# A nanobody interface with a GCN5 family acetyltransferase

The nanobody covers a surface of helices, strands and connecting loops on a GCN5 family acetyltransferase from Gammaproteobacteria, where charged side chains mingle with hydrophobic ones.

Target sequence: MQLVFNPASDARYAESLTLENMSAYYQSRGIEWDHQRFLESWQELDNFEICVDEERVGLVRFSYDQGETTYLRDFQLEPQFQGRGYGSKSISLIKQHARERVCSQIILRVFIENPAVQLYQAHGFSKSSENNGLMEMVCRL

Starting nanobody: QLQLVESGGGLVQAGGSMRLSCAASRNIVGIEMGWHRQAPGKQRELVAKISDSSTSYADSVKGRFTISRDNTKNTVYLQMNSLKVEDTAVYYCAAYPLDDYAAYWGQGTQVTVSS

All structures and outcomes here are computed predictions, untested by experiment. Numbering is sequential along each chain, and residues belong to the binder unless assigned to the target. Each design alters the baseline, the best sequence so far.

## CDR1 and CDR3 along the target's strands and loop

Val29Ile enlarges a CDR1 residue that grazes target Asn131. The variant is predicted to bind about equally, and the baseline stands. Isoleucine makes the same faint contact, so its extra carbon probably finds little to cover.

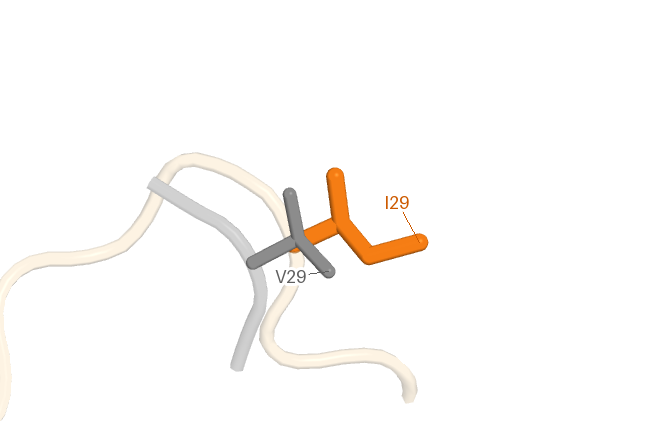
Val29Ile, with the old side chain gray and the new orange; target residues, blue in other close-ups, are too distant to draw. These views use one predicted model apiece and draw its polar contacts as dashes; the text goes by what most predictions agree on, which may be fewer bonds.

Ala103Tyr alters a CDR3 residue that shares a backbone hydrogen bond with target Glu32. The variant performs better in the prediction and becomes the baseline. Tyrosine keeps that bond while resting against target Asp34 and hydrogen bonding to it, which plausibly outweighs contacts lost by Tyr96 and Asn27.

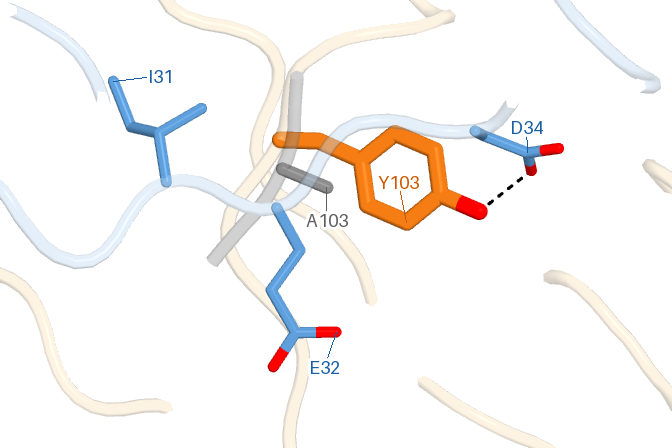
Ala103Tyr with target Ile31, Glu32 and Asp34.

Leu98Lys replaces a CDR3 leucine nestled against target Arg109, Phe111 and Leu134. The change severely impairs predicted binding and is discarded. No reliable binding mode emerges, probably because this largely nonpolar site cannot compensate for burying a charge beside an arginine.

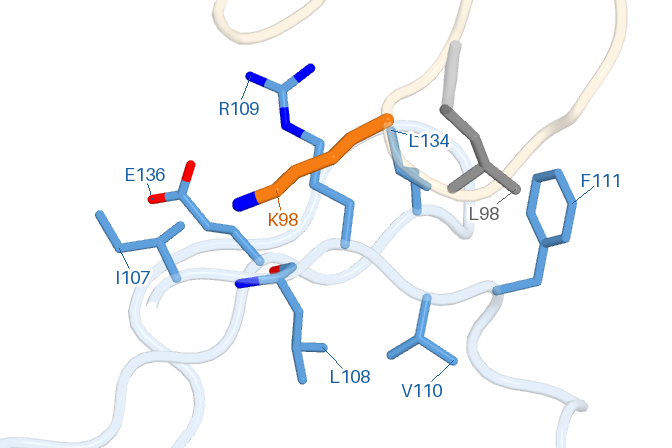
Leu98Lys overlaid on the earlier pose, with target Arg109, Phe111 and Leu134.

Val29Ile recurs in the Tyr103 baseline, where the valine backbone hydrogen bonds to target Asn131. Interaction is expected to be essentially unaffected, and valine stays. The bond persists, as befits a main-chain contact.

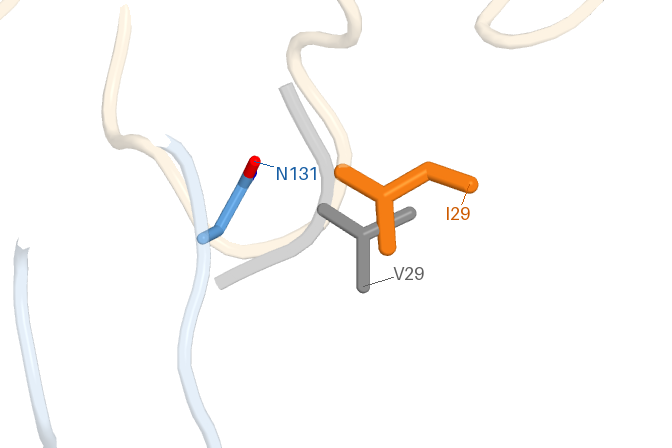
Val29Ile beside target Asn131.

Ala102Leu enlarges a CDR3 side chain lying against target Tyr26 and Trp33. The modelled variant binds about equally and is not adopted. Leucine additionally reaches target Ile31, but Tyr103 loses its hydrogen bond to target Asp34, so gains and losses may cancel.

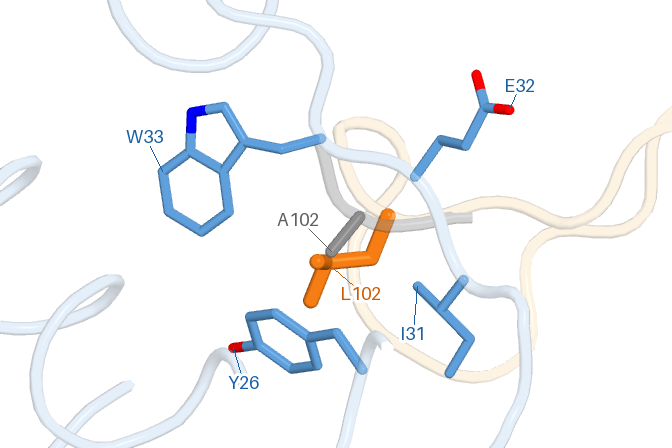
Ala102Leu with target Tyr26, Ile31 and Trp33.

## The CDR2 edge

Ser54Arg lengthens a residue with no persistent target contact. The variant is predicted to outperform the baseline and replaces it. Arginine also lacks a steady partner in this structure, so the contacts do not explain the gain.

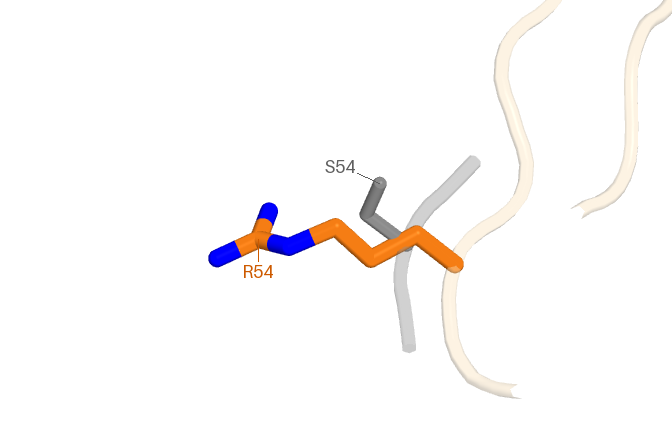
Ser54Arg, with no target residue near enough to draw.

## Along the CDR3 face

Tyr103Ala removes the side chain that covers and hydrogen bonds to target Asp34. The reversion impairs predicted binding, so tyrosine stays. Alanine retains only the backbone bond to target Glu32, supporting the inference that the tyrosine's own contacts matter.

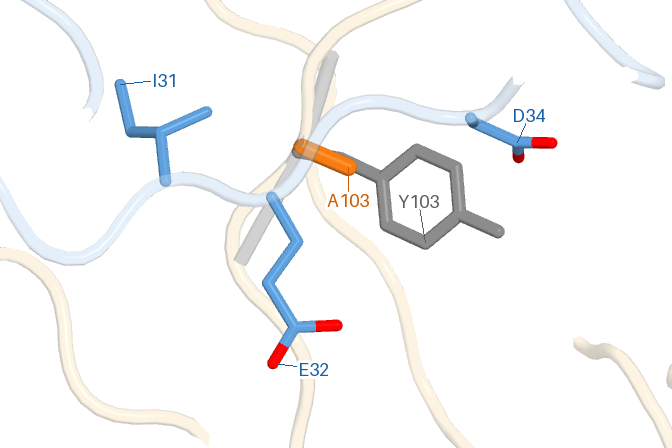
Tyr103Ala with target Ile31, Glu32 and Asp34.

Ala102Tyr puts a ring where alanine meets target Tyr26 and Trp33. Interaction is expected to be strongly disfavoured, and alanine remains. The binder cannot be placed with confidence, suggesting that a space able to accommodate leucine cannot take a larger, rigid ring.

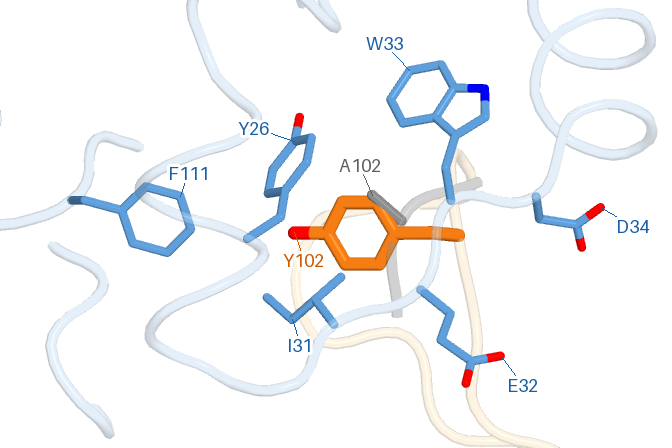
Ala102Tyr with target Tyr26, Ile31, Trp33 and Phe111.

Asp100Ser removes a carboxylate that lies against target Arg37 in a salt bridge. The variant is predicted to bind far worse and is dropped. It yields no dependable complex, perhaps because the short, neutral serine cannot balance the arginine's charge.

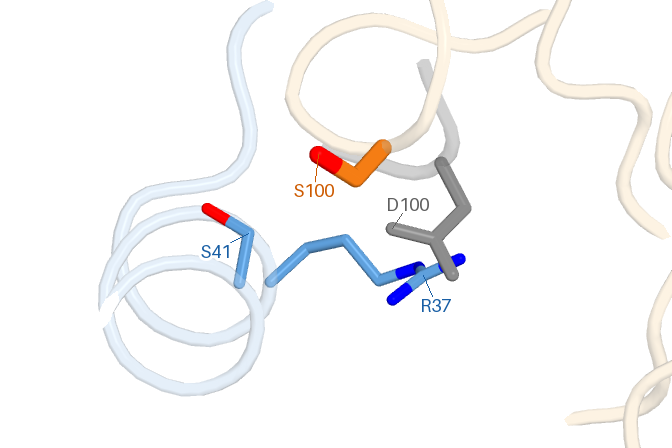
Asp100Ser with target Arg37 and Ser41.

Tyr96Asp replaces a ring that now only brushes target Arg109. In the prediction it performs on par with the baseline, which is retained. Aspartate has no stable contact, suggesting that this side chain is dispensable. Elsewhere, Pro97 leaves target Ile31 and Asp100 loses its salt bridge, possibly offset by His36 and Leu46 meeting target Arg37 and Leu98 reaching target Val110.

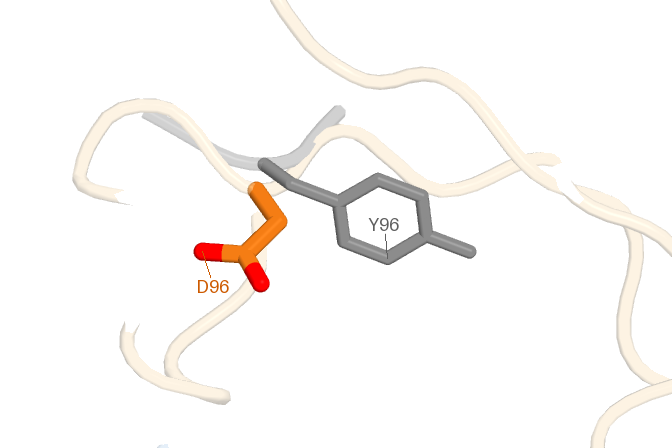
Tyr96Asp, with no target residue near enough to draw.

Pro97Glu exchanges a proline resting on target Ile31 for an acid. The change greatly impairs computed binding and is rejected. No convincing arrangement results; a charge beside a hydrophobic surface and the loss of proline's backbone restraint may both contribute.

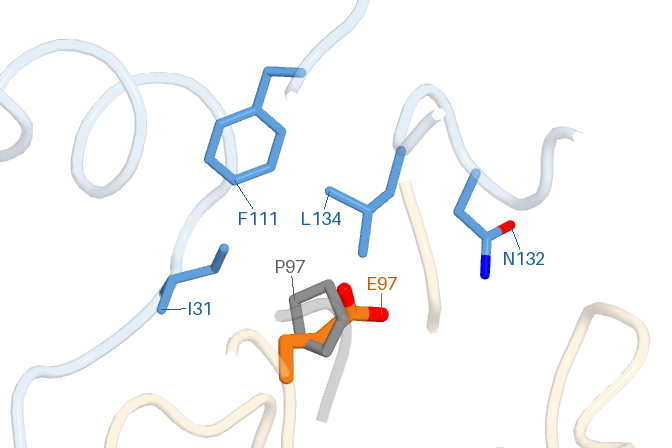
Pro97Glu with target Ile31, Phe111 and Leu134.

Pro97Ile offers target Ile31 a branched hydrocarbon in place of the same proline. Interaction is predicted to be disfavoured, and proline stays. Isoleucine touches target Ile31 and Leu134, and Gln1 and Tyr104 gain hydrogen bonds to the backbone of target Arg29, while Asp99 loses a salt bridge to target Arg73. Since even a nonpolar replacement falls short, proline's shape probably matters.

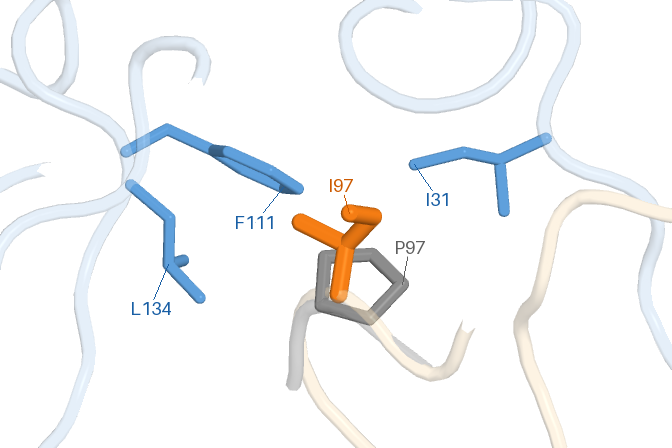
Pro97Ile with target Ile31, Phe111 and Leu134.

Asp100Glu lengthens the acid paired with target Arg37 by one methylene. The modelled variant binds far worse and is set aside. As with serine, no reliable placement emerges. Charge alone thus seems insufficient, and because Tyr96Asp tolerates losing the salt bridge, aspartate's fit within the loop may also count.

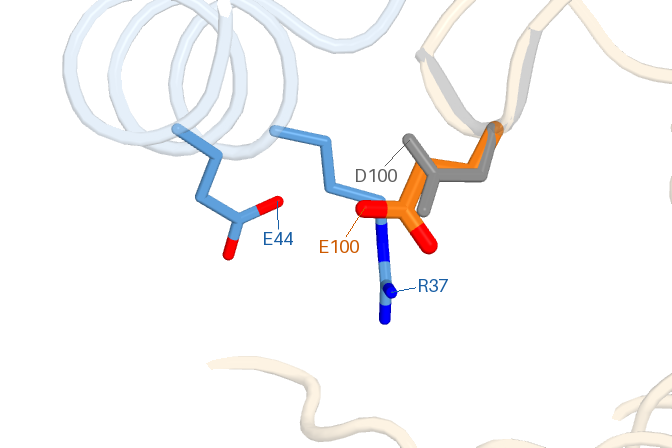
Asp100Glu with target Arg37 and Glu44.

## Polar positions across the three loops

Asn27Ser shortens a CDR1 residue with backbone hydrogen bonds to target Asn131 and Asn132. Its predicted performance matches the baseline, so asparagine remains. Serine keeps only the bond to target Asn131, implying that the other contributes little.

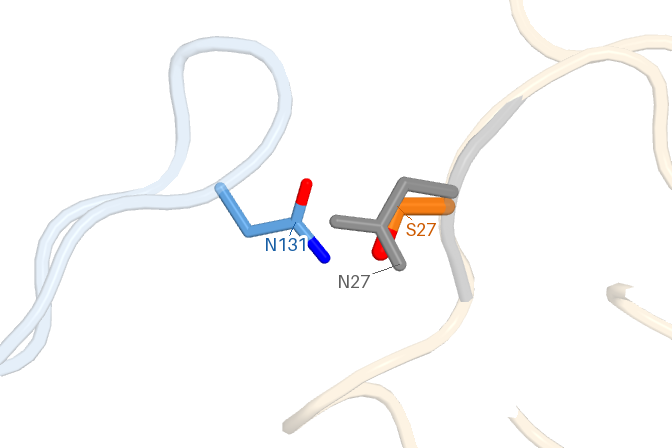
Asn27Ser beside target Asn131.

Asp99Asn neutralises the CDR3 acid that pairs with target Arg73. The change improves predicted binding and joins the baseline. Asparagine gives up the salt bridge and merely skims target Tyr26, so the contacts do not account for the improvement. One possibility is that an amide is less costly to withdraw from water.

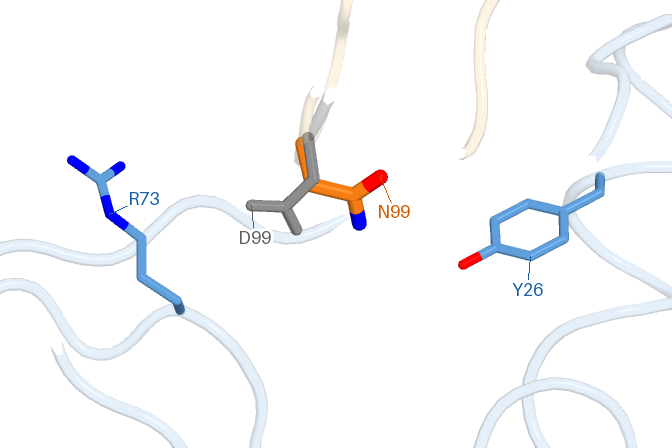
Asp99Asn with target Tyr26 and Arg73.

Arg54Gly removes a CDR2 side chain that, in this baseline, forms a salt bridge with target Asp65. Interaction is expected to be disfavoured, and arginine is kept. Glycine makes no lasting contact. Arginine's advantage over both glycine and serine may reflect attraction to this acid, even when no direct bridge is evident.

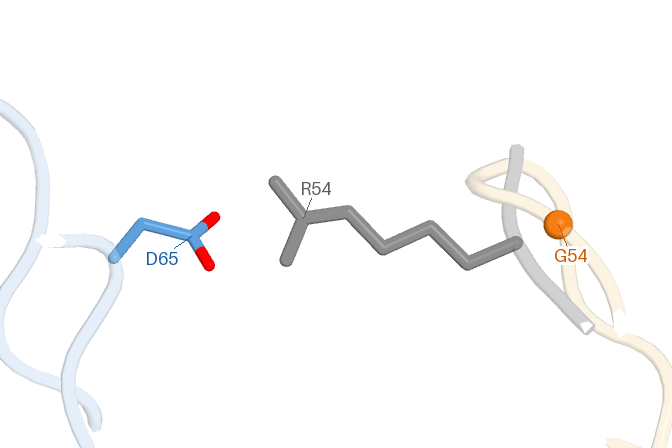
Arg54Gly beside target Asp65.

## CDR3 beside the target's Ile31 loop

Ala102Arg introduces a long, charged side chain where alanine contacts target Tyr26 and Trp33. The variant is predicted to bind far worse and is discarded. No trustworthy complex forms in the model. Taken with leucine and tyrosine, this suggests a confined site suited to aliphatic groups.

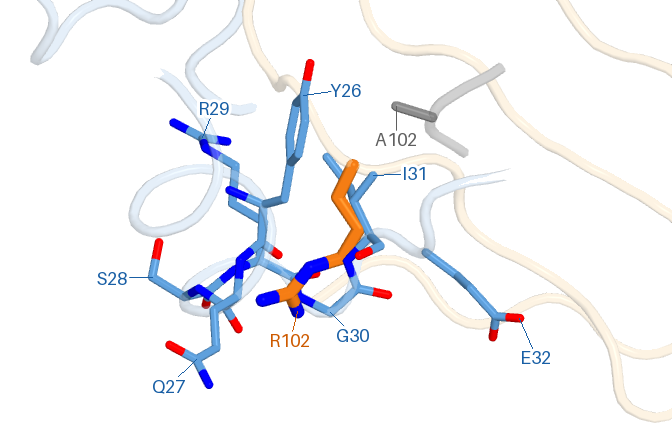
Ala102Arg overlaid on the earlier pose, with target Tyr26, Arg29 and Ile31.

Tyr104Ser removes a ring lying across target Arg29, Gly30 and Ile31. The variant's computed performance is on par with the baseline, which stands. Serine only grazes target Gly30 and Ile31, so the ring's broader contact apparently adds little.

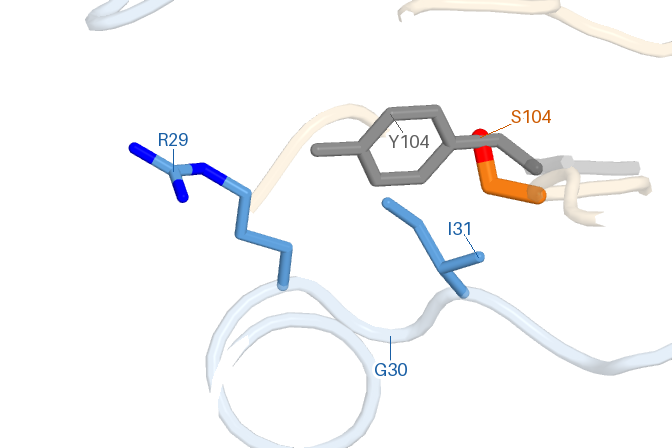
Tyr104Ser with target Arg29, Gly30 and Ile31.

## The whole interface

The best design carries Ser54Arg, Asp99Asn and Ala103Tyr. It is predicted to be far better than the starting nanobody, and its interface is modelled with confidence.

Final sequence: QLQLVESGGGLVQAGGSMRLSCAASRNIVGIEMGWHRQAPGKQRELVAKISDSRTSYADSVKGRFTISRDNTKNTVYLQMNSLKVEDTAVYYCAAYPLNDYAYYWGQGTQVTVSS

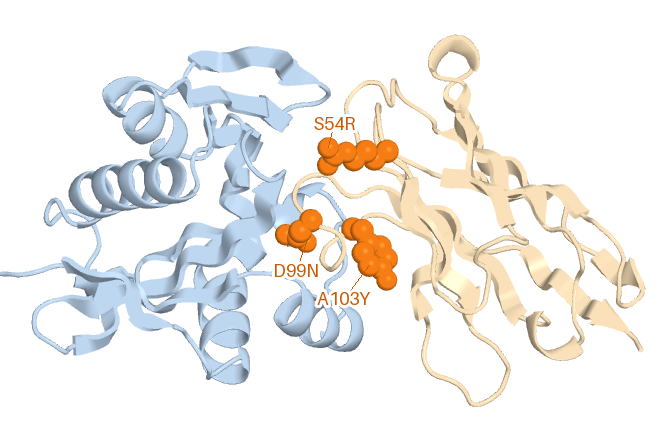
The final complex, with the target pale blue, the binder pale orange and side chains differing from the start as orange spheres.

The predictions favour an interface carried by CDR3. Pro97 and Leu98 supply a constrained, hydrophobic surface for target Ile31, Phe111 and Leu134. Position 100, facing target Arg37, prefers aspartate to either serine or glutamate. Position 102 accepts alanine or leucine against target Tyr26 and Trp33, while position 103 benefits from a tyrosine that reaches target Asp34. Tyr101 contacts target Trp33, Arg37, Phe38 and Arg61, among others, but its importance is untested.

Around this core, the predictions favour arginine at 54, near target Asp65, and neutral asparagine at 99. They are indifferent to the replacements tried at 27, 29, 96 and 104. They argue most strongly against placing charge at 97, 98 or 102, putting a bulky ring at 102, or disturbing Asp100.